Interviewer: The target is an Actinomycetes protein containing a TetR/AcrR family transcriptional regulator C-terminal ligand-binding domain.

Target sequence: MPDGGTYEADLRAFLAATFALGSRPQVVELLRALMAEAQINAAFGERFRETFLAQRRAALGTIVERAVARGELPSGLTSQTVIDIVFGTLWYRVLAAHRPVDQALIDELVTVLTTRRQS

Starting minibinder: QSFSEKAIRSNKKIKKKAKKIFDEVDEDFIEDIIILAELAISLIKLRMERIKRENEEEGGDGSEELEEEEEIIEELEALLEELEEAA

Predicted starting complex, target first:
Amino acid sequence: MPDGGTYEADLRAFLAATFALGSRPQVVELLRALMAEAQINAAFGERFRETFLAQRRAALGTIVERAVARGELPSGLTSQTVIDIVFGTLWYRVLAAHRPVDQALIDELVTVLTTRRQS
Amino acid sequence: QSFSEKAIRSNKKIKKKAKKIFDEVDEDFIEDIIILAELAISLIKLRMERIKRENEEEGGDGSEELEEEEEIIEELEALLEELEEAA
Repeated sequence: MPDGGTYEADLRAFLAATFALGSRPQVVELLRALMAEAQINAAFGERFRETFLAQRRAALGTIVERAVARGELPSGLTSQTVIDIVFGTLWYRVLAAHRPVDQALIDELVTVLTTRRQS
Repeated sequence: QSFSEKAIRSNKKIKKKAKKIFDEVDEDFIEDIIILAELAISLIKLRMERIKRENEEEGGDGSEELEEEEEIIEELEALLEELEEAA
């Protein structure tokens, strides 16, 4: 069995850091305001996507690319899908559900995204 | 309320806590906070442009509100300079 704790540890650390920032009420309110303007102002939306969103995606992308190189990414998952699941869940919690991103969510995401399927 | 008015309330709340929030964020978040501050400034400037346009079209007086928004921008720009020197 490979020592595969590196992908799981990196993913858990990324989620913990990213969700800690996104769980503060004042940051959440700013994020909602930014996303709302992004939907109605094309130039602002492009800037928001190309700076803040792209930086967060690139940070996760680095983790996932290393996991692929080490053979640690579960079969059936692409790098793009991992990234979409993480940020899709975050934005759903922030924008639609208004539910906190918390440790329980982190644990479940890590489990889903690191569990290898046996053949 | 319009999206602009909701953004105004959000910006004022962020102003009241901006320095405390950003000062308490560890080094791992400095680049994210820089980008968020730049985006917040951009959002506030867009709101100020809407206020100016509405005042010209309707004859309203929004000068006190515009001064508050300028103060928020100045505080965020000063914070940006501190963060960029620390990064």

All structures and binding outcomes here are predicted from modelled interfaces, not measured.

The first variant makes I14→Q, E31→D, D32→F and R50→F in the binder. Originally, I14 touches target L30, E31 hydrogen-bonds to target Q55, and D32 and R50 form salt bridges with target R56 and E37. True or false: these edits would favor binding.

Designer: False; predicted binding is far worse, with no reliable pose. Removing both salt bridges may contribute, but the four effects can't be separated. The starting design remains the template, our best so far.

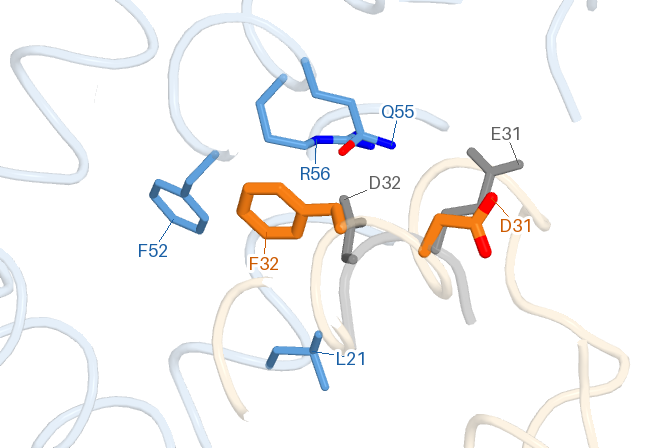
Binder edits D32→F and E31→D near target L21, F52, Q55 and R56, with old side chains gray, new ones orange and target residues blue. Throughout, dashed lines are the polar contacts of just the one model drawn; the discussion ignores those that don't recur across predictions.

Interviewer: Binder K17 contacts target Q26, F29 meets target A17 and L21, and L36 meets target L30 and F52. What is the net effect of K17→N, F29→Y and L36→R?

Designer: A large predicted loss, and the binder's placement is uncertain. One possible cause is putting a charged arginine against hydrophobic residues.

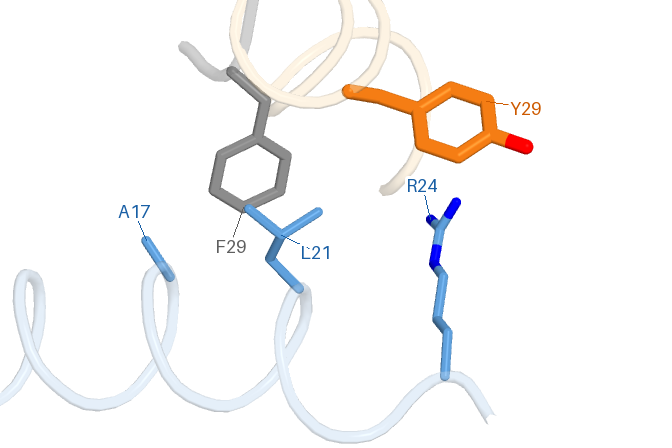
Binder F29→Y, overlaid on the earlier pose, near target A17, L21 and R24.

Interviewer: Binder S10 grazes target A33, I21 contacts target R24, Q26 and V27, and I35 rests on target T51, F52 and Q55. Do S10→Y, I21→E and I35→T lose or gain affinity?

Designer: They lose predicted affinity. There is no dependable pose to explain it, though making two isoleucines polar may sacrifice hydrophobic packing.

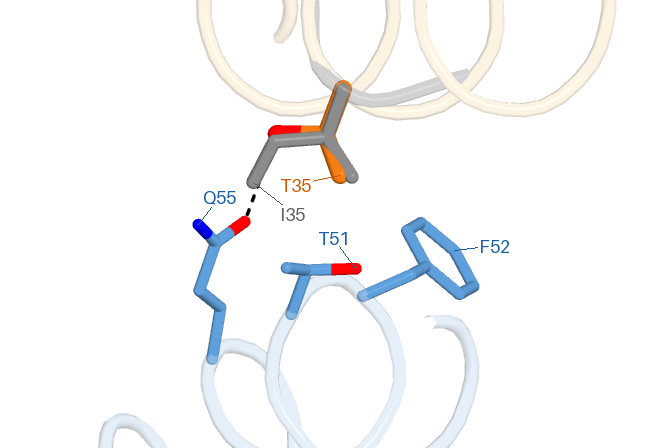
Binder I35→T near target T51, F52 and Q55.

Interviewer: K17, on the binder's first helix, lies against target Q26. Does K17→L leave binding better or worse?

Designer: Far better, by prediction, and this becomes the template. Leucine keeps target Q26 and adds target E29 and L30, although some contacts elsewhere disappear. It probably suits the nonpolar surface around target L30 better than a charged lysine does.

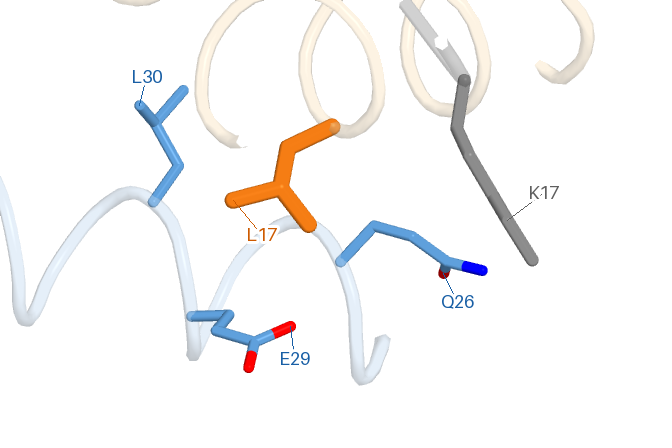
Binder K17→L near target Q26, E29 and L30, with the old binder overlaid on the new pose.

Interviewer: S42, on the binder's second helix, touches target F44 and hydrogen-bonds to target R47. Where does S42→Y land relative to the template?

Designer: About on par in predicted binding, so the template stays. Tyrosine lies against both residues but gives up the hydrogen bond. Gains and losses, here and nearby, may cancel.

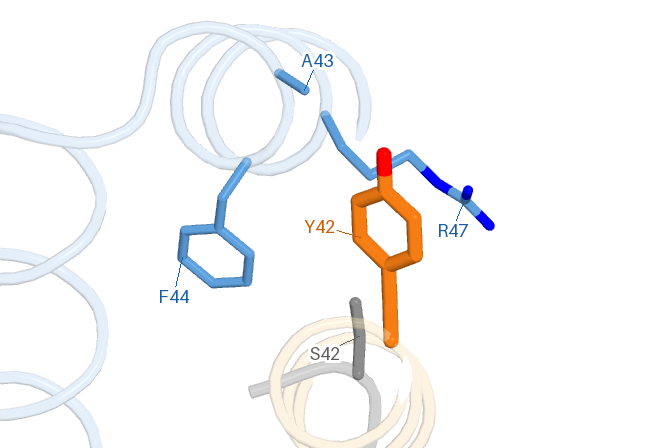
Binder S42→Y near target A43, F44 and R47.

Interviewer: Binder K20 touches target Q26, I35 meets target T51 and F52, L36 meets target F52, and binder R47 grazes target E37. True or false: K20→Q, I35→T, L36→W and R47→N would favor binding.

Designer: False; a large loss is predicted. Tryptophan adds target L21, V27 and L31, and threonine hydrogen-bonds to target Q55, but binder A40 and L43 lose target L30 and A33, respectively. These contacts don't identify a culprit.

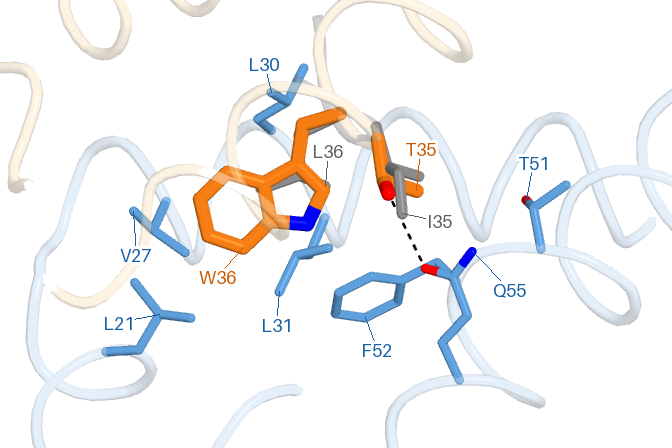
Binder L36→W and I35→T near target L21, V27, L30, L31, T51, F52 and Q55.

Interviewer: What is the net effect of K20→Q and L36→W with S4→A and L43→N instead? Binder S4 has no stable contact, while L43 sits against target A33, L34, E37 and F44.

Designer: Essentially no net effect is predicted, so the template stays. In a different pose, tryptophan reaches target L34, F44, R47, F48 and F52, while asparagine hardly engages. The large ring may make up for the missing leucine's packing.

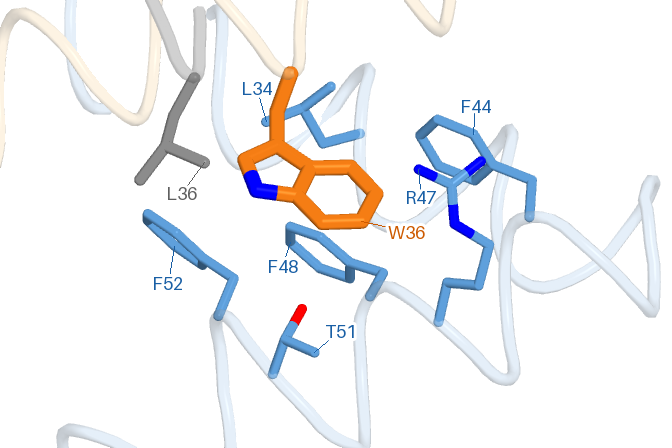
Binder L36→W near target L34, F44, R47, F48, T51 and F52, with the old binder overlaid on the new pose.

Interviewer: Binder I21 rests against target Q26, V27 and L30. Does I21→S lose or gain affinity?

Designer: It loses predicted affinity. Serine makes hydrogen bonds involving backbone atoms with target R24 and V27, but in this template they apparently don't repay the lost packing around target L30.

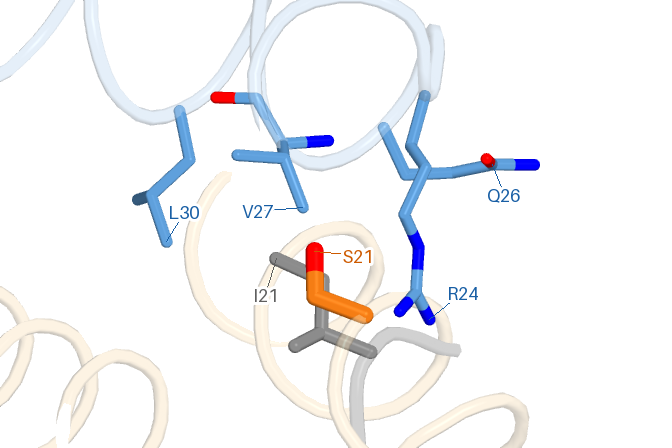
Binder I21→S near target R24, Q26, V27 and L30.

Interviewer: Binder D32 touches target L21 and pairs with target R56, I35 meets target T51 and F52, and E31 and I33 graze target Q55 and L21. Do E31→K, D32→F, I33→Q and I35→V leave binding better or worse?

Designer: Far worse in the prediction. Phenylalanine contacts target L21, V27 and F52, and valine keeps isoleucine's partners. Losing the salt bridge to target R56 is a plausible cause, though it isn't isolated.

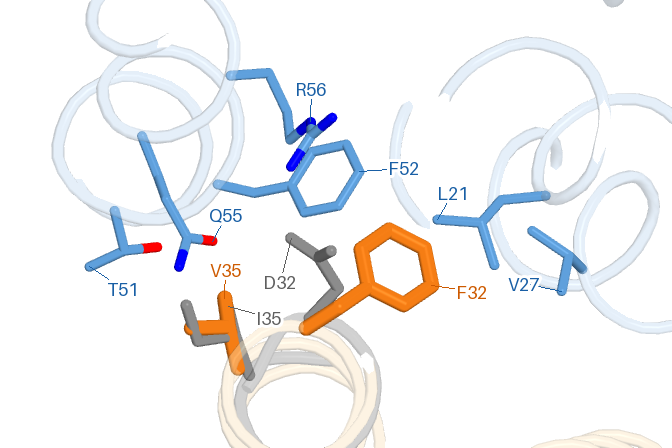
Binder D32→F and I35→V near target L21, V27, T51, F52, Q55 and R56.

Interviewer: Binder L39 nestles among target L34, F44, R47 and F48. Where does L39→E land?

Designer: Below the template in predicted binding. The pose changes, and glutamate forms a salt bridge with target R47 but loses target L34 and F48. This largely hydrophobic patch probably accommodates a charge poorly.

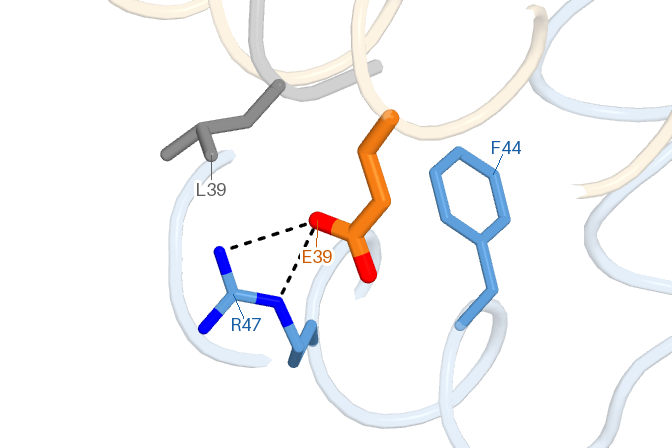
Binder L39→E near target F44 and R47, with the old binder overlaid on the new pose.

Interviewer: Binder F29 touches target A17 and L21, S42 meets target F44 and R47, and E65, on the binder's third helix, has no lasting contact. True or false: F29→E, S42→Y and E65→I would favor binding.

Designer: True, as predicted, and all three enter the template. Binder E29 keeps target L21 and gains a salt bridge to target R24, while binder R47 pairs with target E37. Tyrosine alone looks neutral and the isoleucine stays off the interface, so F29→E is the likeliest contributor, without being isolated.

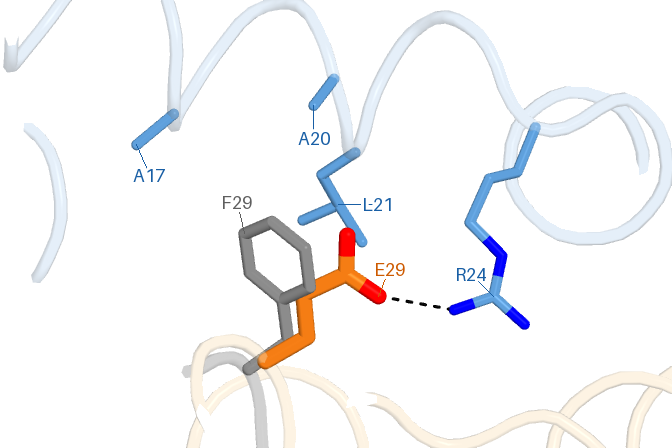
Binder F29→E near target A17, A20, L21 and R24.

Interviewer: Binder N11 and A18 lack stable contacts, I21 touches target Q26, V27 and L30, and binder I21 and E24 make backbone hydrogen bonds to target R24. What is the net effect of N11→S, A18→L, I21→S and E24→T?

Designer: A predicted net gain, making this the template. Binder L18 and L36 now reach target L30, perhaps covering what serine gives up at position 21. Threonine keeps its backbone bond, and binder loop residues V25 and D26 engage target R24. An edit unfavorable alone can thus belong to a favorable set.

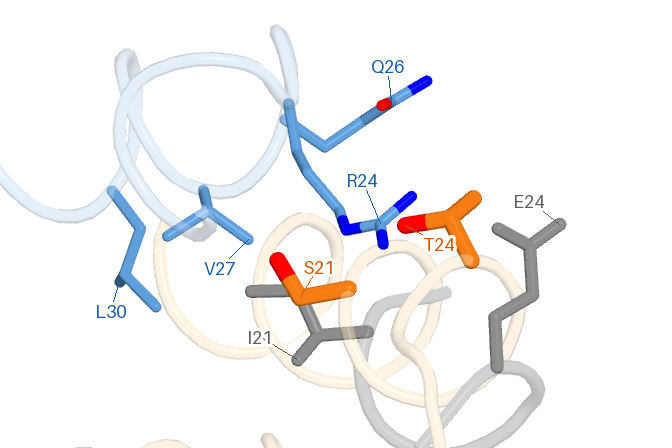
Binder I21→S and E24→T near target R24, Q26, V27 and L30.

Interviewer: Binder D26 and D32 form salt bridges with target R24 and R56, and Y42 lies on target F44 and R47. Do D26→K, D32→E and Y42→R lose or gain affinity?

Designer: They lose a great deal of predicted affinity. Glutamate preserves its bridge, but lysine scarcely reaches target R24, and the new arginine sits close to target R47. Repulsion between positive charges may hurt at both sites.

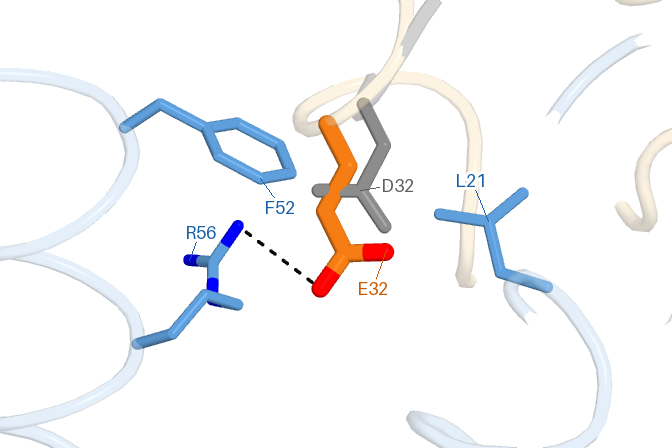
Binder D32→E near target L21, F52 and R56.

Interviewer: Does Y42→R alone, replacing that ring against target F44 and R47, leave binding better or worse?

Designer: Worse, by prediction. Arginine touches both residues, but its charge probably repels target R47. The milder loss suggests that D26→K, D32→E or both add harm in the previous variant.

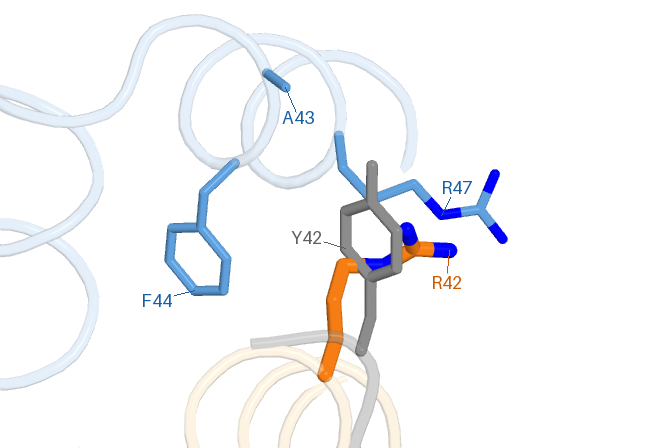
Binder Y42→R near target A43, F44 and R47.

Interviewer: Binder L17 touches target E29 and L30, while binder E29 and D32 pair with target R24 and R56. Where do L17→V, E29→R and D32→E land?

Designer: Below the template in modelled binding. Valine contacts target Q26 and V27 instead, and arginine hydrogen-bonds to the backbone of target A17. The bridge to target R56 survives, so the altered packing or the lost bridge to target R24 may be responsible.

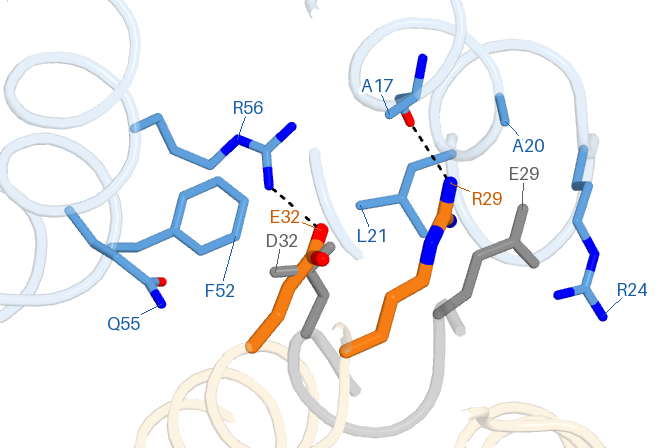
Binder D32→E and E29→R near target A17, A20, L21, R24, F52, Q55 and R56.

Interviewer: Binder K20 touches target Q26, L43 meets target E37 and F44, and L46 meets target A43 and F44. True or false: K20→E, L43→G and L46→V would favor binding.

Designer: False; they are predicted to weaken it. Glycine makes a backbone hydrogen bond to target N41, but both shortened residues lose target F44. Uncovering that ring may be costly, and glycine can also destabilize a helix.

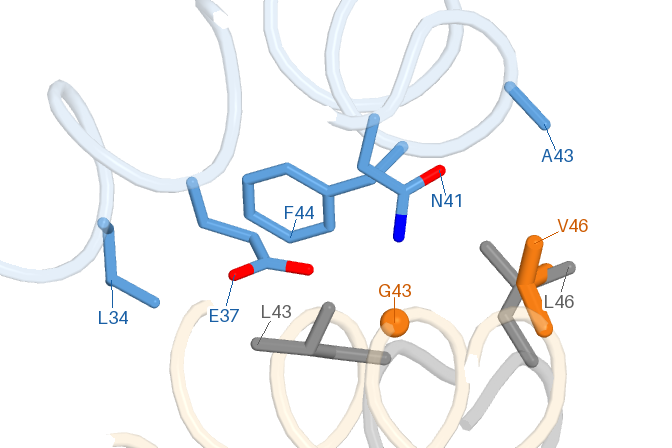
Binder L43→G and L46→V near target L34, E37, N41, A43 and F44.

Interviewer: Binder L17 touches target E29 and L30, I35 meets target F52, L39 meets target F44, R47 and F48, and binder R47 pairs with target E37. What is the net effect of L17→Q, I35→M, L39→Y and R47→E?

Designer: A large predicted loss. The pose shifts, tyrosine moves to target T51, F52 and Q55, and the salt bridge to target E37 disappears. Poor fit of the larger ring, the reversed charge and the polar glutamine could all contribute.

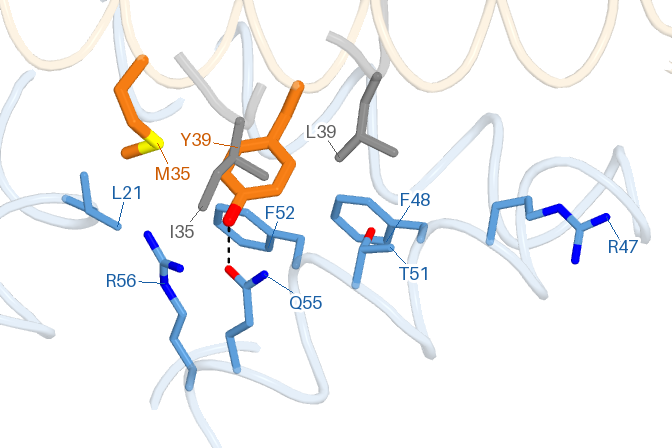
Binder L39→Y and I35→M near target L21, R47, F48, T51, F52, Q55 and R56.

Interviewer: Which design is best overall?

Designer: The template carrying N11→S, K17→L, A18→L, I21→S, E24→T, F29→E, S42→Y and E65→I. It is predicted to bind far better than the start, with a confidently modelled interface.

Final sequence: QSFSEKAIRSSKKIKKLLKKSFDTVDEDEIEDIIILAELAIYLIKLRMERIKRENEEEGGDGSEILEEEEEIIEELEALLEELEEAA

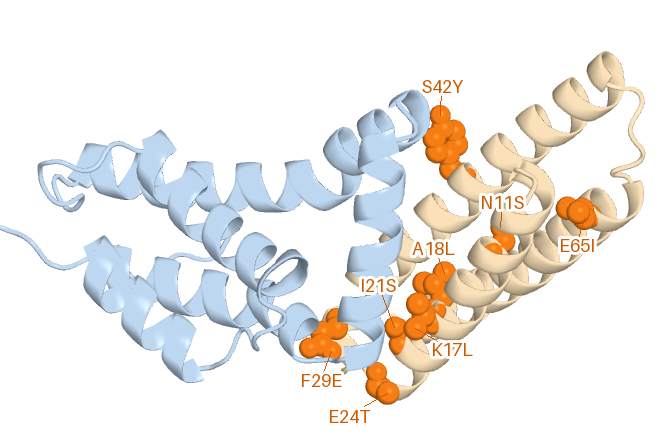
The final complex, with the target pale blue, the binder pale orange and side chains that differ from the start as orange spheres.

Interviewer: What does this target want from a binder?

Designer: The predictions favor a hydrophobic center bordered by complementary charges. On the binder's first helix, leucines at 17 and 18 cover target L30, with the clearest evidence for 17. On the second, binder I35, L36, L39, L43 and L46 lay aliphatic side chains over target F44, F48 and F52, while position 42 accepts serine or tyrosine.

Around that center, they favor acidic residues at binder 26 and 29 for target R24, aspartate at 32 for target R56, and arginine at 47 for target E37, although that evidence comes from combined edits.

They disfavor positive charges facing the target's arginines, glutamate at binder 39, and trimming hydrophobic side chains unless another residue can take over their packing.